# Reading a nanobody interface with an OsmC family protein

Target, an OsmC family protein from an Acidimicrobiia bacterium: MMRIQVDQVDGRRFKVAARGVELIVDDTMEAGGPGDGFRPSELLMGALATCMAGTMLTFARNQDIPVHGISIFVEDETAEHPERIGTMVVDMKVAADATDRQVRSLERVAAACKIHNTLERSPDIQLAFTVKS

Starting binder, a nanobody (VHH): QVKLQESGGGLVQPGGSLRLSCASSVPVSSFLLIGWYRQAPGKQRELVAGIFVGGGTDYADSVKGRFTISRDDAKNTVFLQMNSLTTEDTAVYYCNAMLIRGFVLNQYWGQGTQVTVSS

Here is the predicted structure of the unmutated complex.
């Protein structure tokens, strides 16, 4: 079971923490707020990209496929009713010593990561909600 | 515990066909990749065919066009249809499955089934 904690720092800035690791989420729009945090949608895209890379690297190491570098760009497109991320376009560039067959396997494995599966098969979200005076 | 059990091996003449089965003790849809390796005497174990959880398939060049991998999720079984067999296909065939949980990959192997192609 994985657990994270999110606490409001001030205003619309939040600290996300797990296992002694922290990052800042800042819902300050645009125009150039201090820029010291990620937006929620950026974390979602980053979670997908890093999950794809990690899963692919695990497979590559198991199969003795040398991987020298990975760069991933993710762009989203909004869907409506309700407003949501409707499309994520993932551009994954991998430097590796791989045969054509191995390249196909790396691609398939990247697309089979846990976060990808989670987005394809929405989790049951259970909310407990309490207001204190 | 994951267990894989192969069946369907045997002796066959060149040009003949065999169908191998691999029964799994857990749903085959749980595996990232499940398929077949083979090992001839004195040689390294080599990939023959695999089927990914998303349905994509992969084949060694030496069997492409002659062998077909498929799976039946309801029966928890993976099949390898082997056509146009030659003496070079003689080997012990092993079912192999890869399960990934987090960033840990585990492999499971069956005990193997002998395929002998001989006049």

The nanobody sits against a helical surface. Its CDR3 covers the target stretch from C51 to N62, its CDR2 faces target R101 to V109, and CDR1 reaches both. Residues are numbered sequentially, not by an antibody scheme. All structures and binding effects here are computed, not measured. Each round makes swaps in the baseline, the best binder so far.

## F52S/D58Y/F103H

Problem: Binder F52 packs on target S105, R108 and V109, D58 pairs with target R104, and F103 covers target C51, G54 and T55. What happens when all three change?

Solution: The calculation strongly disfavors the variant and finds no reliable pose. Losing two hydrophobic rings and a salt bridge together could explain this.

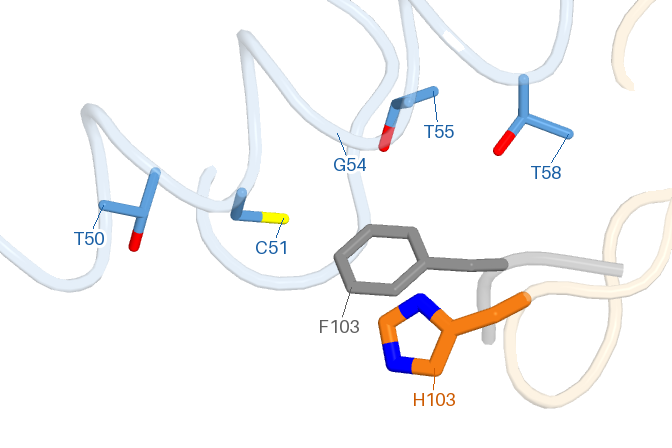
F103H overlaid on the baseline pose near target C51, G54 and T55, with the old side chain gray, the new one orange and target residues blue. These views use one predicted model apiece and draw its polar contacts as dashes; the text goes by what most predictions agree on, which may be fewer bonds.

## F52L/F103L

Problem: Can leucines replace the rings lying against target V109 (binder F52) and target G54 (binder F103)?

Solution: Predicted affinity drops sharply, and the binder's placement becomes uncertain. Leucine is hydrophobic too, so ring size or flatness may matter at one or both positions.

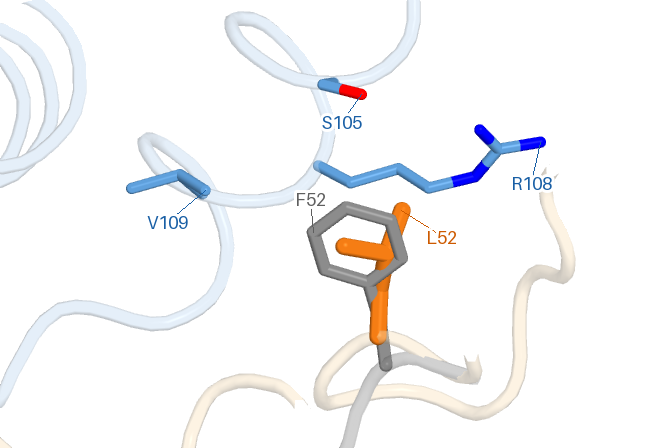
F52L overlaid on the baseline pose beside target S105, R108 and V109.

## L32I/G102D

Problem: L32 in CDR1 packs on target V109, while G102 in CDR3 has no stable partner. What do an isomer and an acid bring?

Solution: The pair is expected to enhance affinity and becomes the baseline. I32 reaches target A112 as well as V109, and D102 grazes target M2 and K114. Broader packing plausibly helps, even though binder L47 stops packing on target R101.

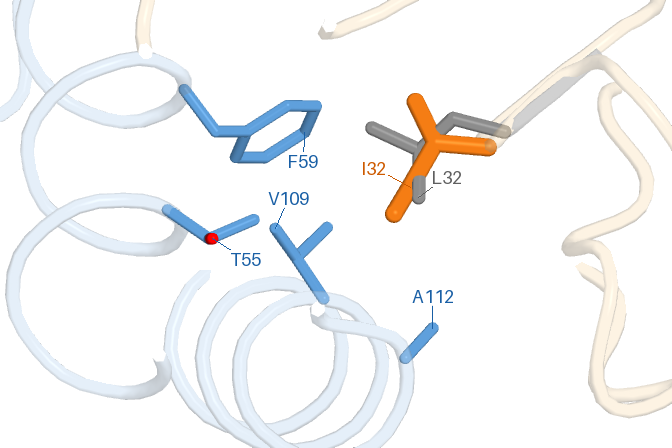
L32I among target T55, F59, V109 and A112.

## I32L/Q107N

Problem: I32 touches target V109 and A112, and Q107 in CDR3 brushes target N62. How does leucine fare alongside a shorter amide?

Solution: The modelled interface deteriorates. L32 gives up target A112, while N107 still only brushes N62, making lost packing the more visible explanation.

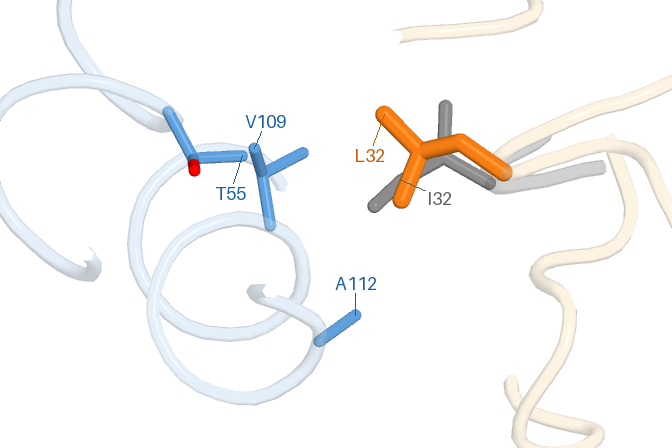
I32L beside target T55, V109 and A112.

## V53M/G54L/I100M

Problem: In CDR2, V53 skims target A112 and binder G54 has no steady contact. In CDR3, I100 packs on target T55, T58 and F59. What follows from these hydrophobic swaps?

Solution: The calculation favors them, and all three carry forward. M53 packs on target A112, and L54 on target A111, A112 and H116. M100 keeps T55 and T58 but leaves F59. Covering the small alanines probably buries additional nonpolar surface.

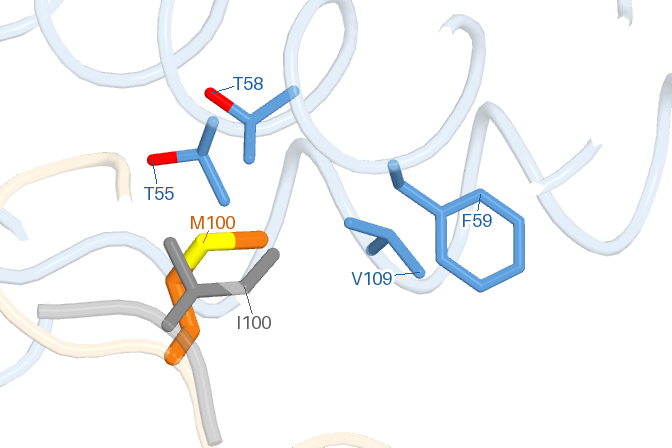
I100M with target T55, T58, F59 and V109.

## I32L/G56A

Problem: I32 rests on target V109 and A112, and G56 in CDR2 just reaches target R108. What is the net effect of changing both?

Solution: Predicted affinity is about level, so the baseline stays. A56 packs on target R108, but L32 loses A112 and binder L33 loses target F59. The gain and losses may cancel.

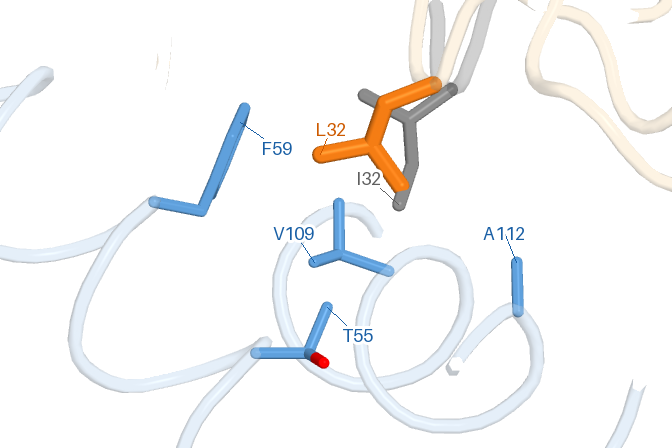
I32L near target T55, F59, V109 and A112.

## F52V/F103T

Problem: F52 spans target S105 to V109, and F103 spans target C51 to T55. Do small branched residues suit these places?

Solution: They are heavily disfavored, with no dependable model of the complex. Both are probably too short to cover the same helix surfaces.

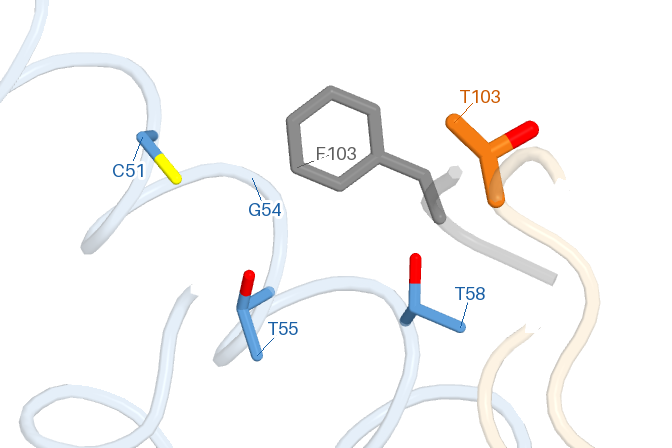
F103T with target C51, G54, T55 and T58.

## F52E/Y59F/F103N

Problem: F52 lies against target R108, F103 against target G54, and the backbone of binder Y59 hydrogen-bonds to target R101. What if both phenylalanines turn polar and Y59 drops its hydroxyl?

Solution: Affinity is expected to fall steeply, and no convincing pose emerges. Glutamate might seem a match for arginine, but any attraction apparently fails to repay the combined losses.

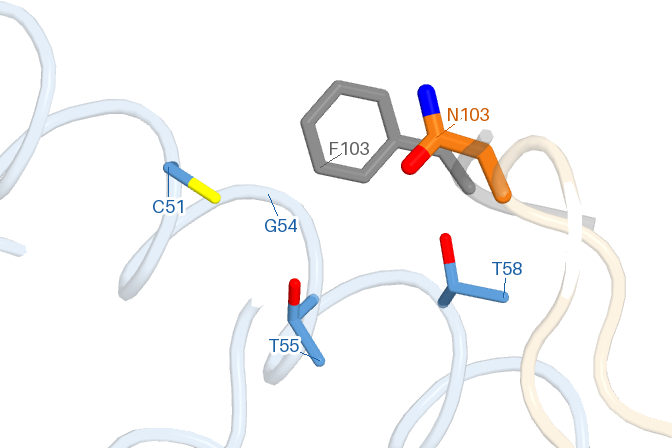
F103N beside target C51, G54, T55 and T58.

## F52L/D58E

Problem: F52 packs on target S105, R108 and V109, and D58 now forms salt bridges with target R101 and R104. How do two conservative swaps fare?

Solution: The modelled interface deteriorates badly, leaving the pose unresolved. F103 is unchanged, so that ring alone does not suffice. Either the smaller L52 or the longer acid could be responsible.

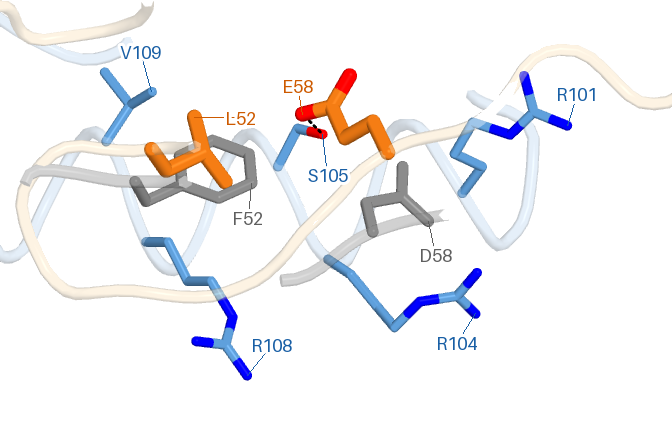
F52L/D58E with target R101, R104, S105, R108 and V109.

## S29D/G56A

Problem: S29 in CDR1 has no lasting contact, and G56 lightly touches target R108. What do an acid and a methyl group add?

Solution: The modelled interface improves, and both swaps join the baseline. D29 forms a salt bridge with target R121, and A56 packs on R108. These gains seem to outweigh binder L33 loosening from target F59 and a reshuffle at target R101, which releases binder Y59 and D61 but bonds to the L47 backbone.

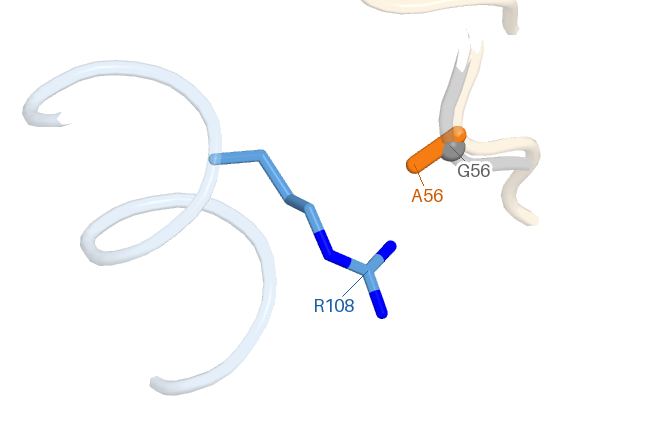
G56A against target R108.

## L54H/A56L/D102L

Problem: L54 covers target A111, A112 and H116, A56 meets target R108, and D102 now pairs with target K114. What comes of replacing all three?

Solution: The swaps are expected to reduce affinity. H54 hydrogen-bonds to the target A111 backbone but leaves H116, L56 still packs on R108, and L102 cannot form a salt bridge. The lost charge pair and reduced packing are likely costs.

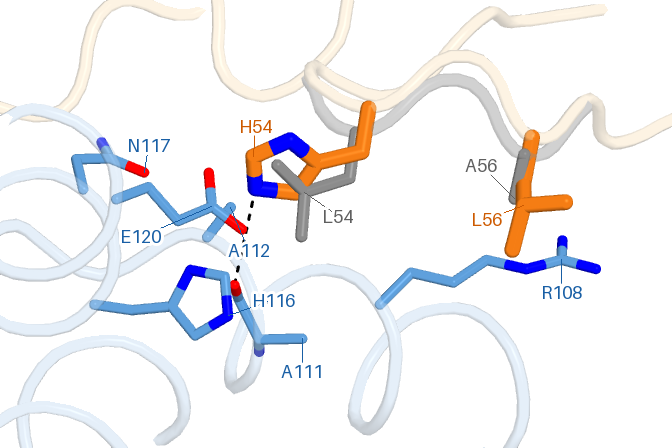
L54H/A56L near target R108, A111, A112 and H116.

## V104T/Q107L

Problem: In CDR3, V104 skims target T58, and Q107 now hydrogen-bonds to target N62. What if one gains polarity and the other loses it?

Solution: The calculation disfavors this pair. T104 gains no firm contact, and L107 has no amide to offer target N62. That missing hydrogen bond may account for the decline.

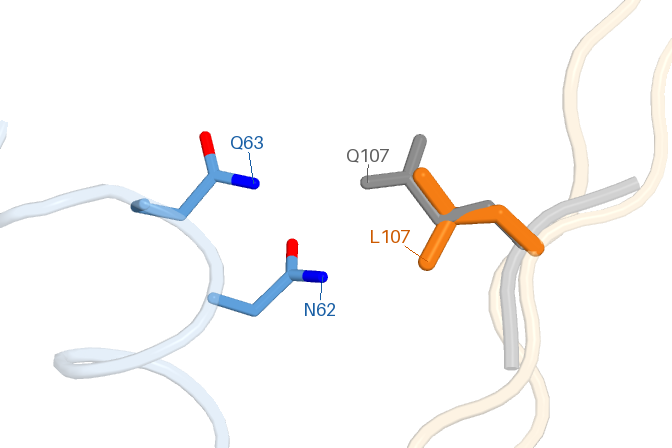
Q107L beside target N62 and Q63.

## F52Y/D102E/F103I

Problem: F52 packs on target S105, R108 and V109, D102 pairs with target K114, and F103 covers target C51, G54 and T55. How do related side chains perform?

Solution: Predicted affinity falls greatly. Y52 retains its packing and adds a hydrogen bond to target S105. However, E102 misses the salt bridge, and I103 makes backbone hydrogen bonds without the ring's packing, so the damage probably lies in CDR3.

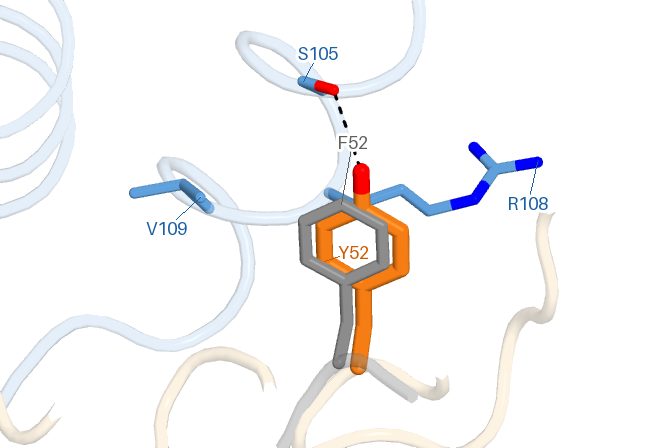
F52Y against target S105, R108 and V109.

## L54F/Y59N/D102L

Problem: L54 packs on target A111, A112 and H116, Y59 grazes target R101, and D102 pairs with target K114. What does this combination do?

Solution: The modelled interface deteriorates severely. F54 loses target A111, N59 remains peripheral, and L102 forfeits the salt bridge. These changes may contribute, but they do not fully explain so large a drop.

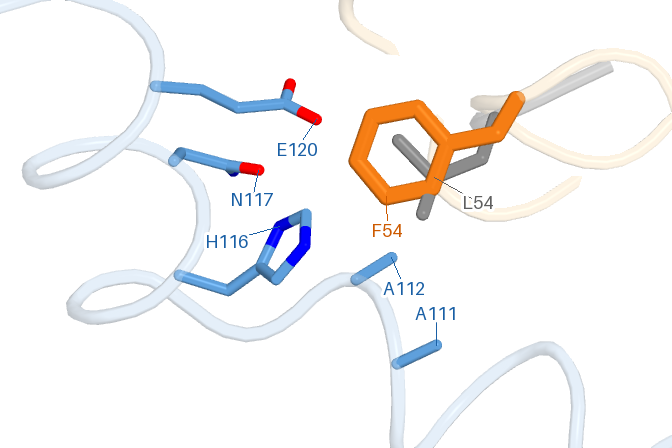
L54F near target A111, A112 and H116.

## L33M/M100H/D102E

Problem: L33 in CDR1 brushes target F59, M100 packs on target T55 and T58, and D102 bridges to target K114. What happens when they change together?

Solution: The variant is strongly disfavored by the calculation. H100 keeps both threonines, but M33 has no steady partner and E102 loses the bridge. The unchanged binder F103 also stops packing on target C51, G54 and T55, suggesting that its neighbours help position it.

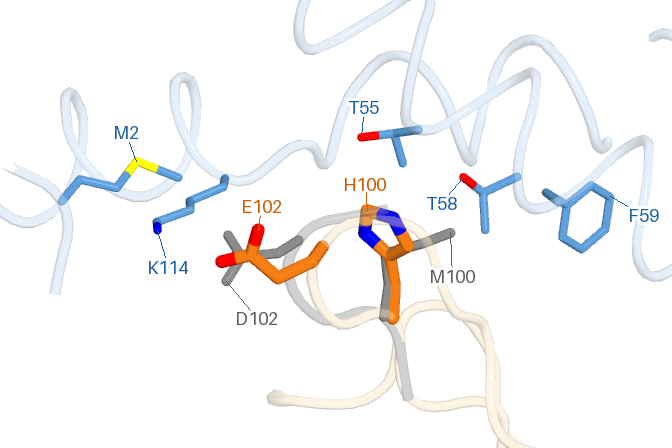
M100H/D102E with target M2, T55, T58, F59 and K114.

## I32F/D58F/F103L

Problem: I32 contacts target V109 and A112, D58 pairs with target R101, and F103 covers target G54. What if two rings are added and one is removed?

Solution: A large loss of affinity is expected, and the pose is unreliable. Crowding at position 32, the missing acid and the smaller L103 are all possible causes.

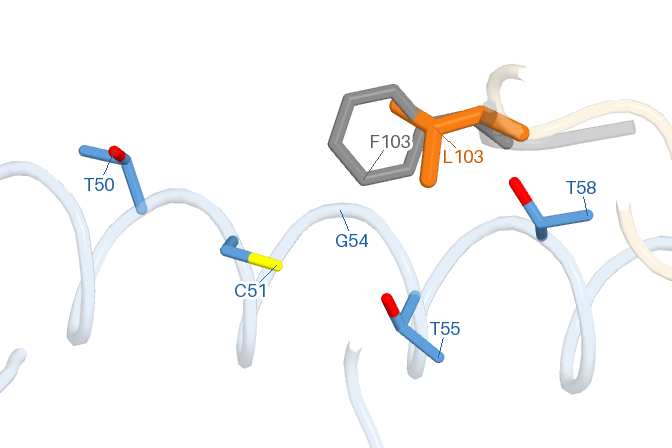
F103L with target T50, C51, G54, T55 and T58.

## F52L/L105T

Problem: F52 rests on target S105, R108 and V109, and L105 in CDR3 on target F59 and N62. Can both be made smaller?

Solution: The calculation disfavors this by a wide margin and settles on no pose. Trimming hydrophobic contacts in two loops at once probably leaves too little packing.

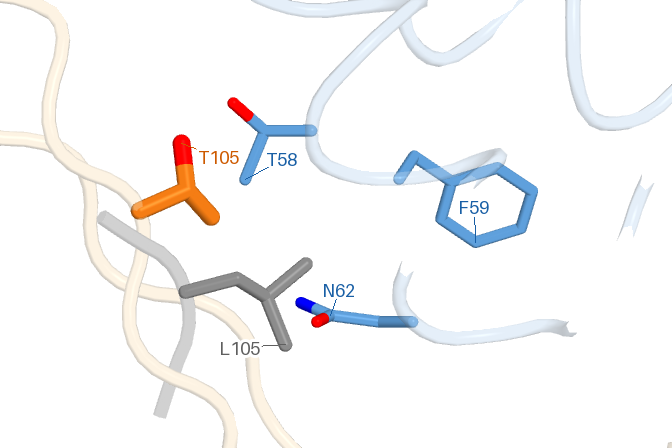
L105T near target T58, F59 and N62.

## What this target wants

The best design carries S29D/L32I/V53M/G54L/G56A/I100M/G102D. It is strongly favored over the start, and its interface is predicted with confidence.

Final sequence: QVKLQESGGGLVQPGGSLRLSCASSVPVDSFILIGWYRQAPGKQRELVAGIFMLGATDYADSVKGRFTISRDDAKNTVFLQMNSLTTEDTAVYYCNAMLMRDFVLNQYWGQGTQVTVSS

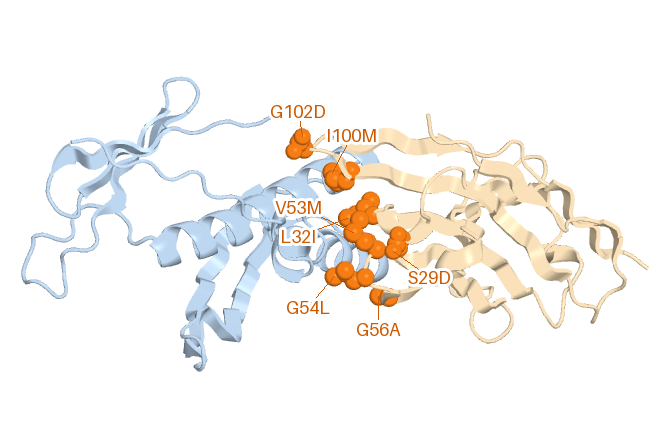
The final complex, with the target pale blue, the binder pale orange and side chains that differ from the start as orange spheres.

The predictions favor aromatic rings at binder 52, over target S105, R108 and V109, and at binder 103, over target C51, G54 and T55. Every variant replacing either phenylalanine fares far worse, though none changes just one residue and tyrosine preserves the contacts at 52.

Around those rings, the calculation prefers nonpolar coverage. Binder I32, M53 and L54 surround target A112, and A56 meets target R108. Binder M98, M100 and L105 cover target T55, T58 and F59.

The favored polar contacts pair binder D29, D58 and D102 with target R121, R101 and K114, respectively, and binder Q107 with target N62. The predictions argue against trading the rings for small or polar residues, removing the acids at 58 and 102, or assuming that glutamate can stand in for aspartate.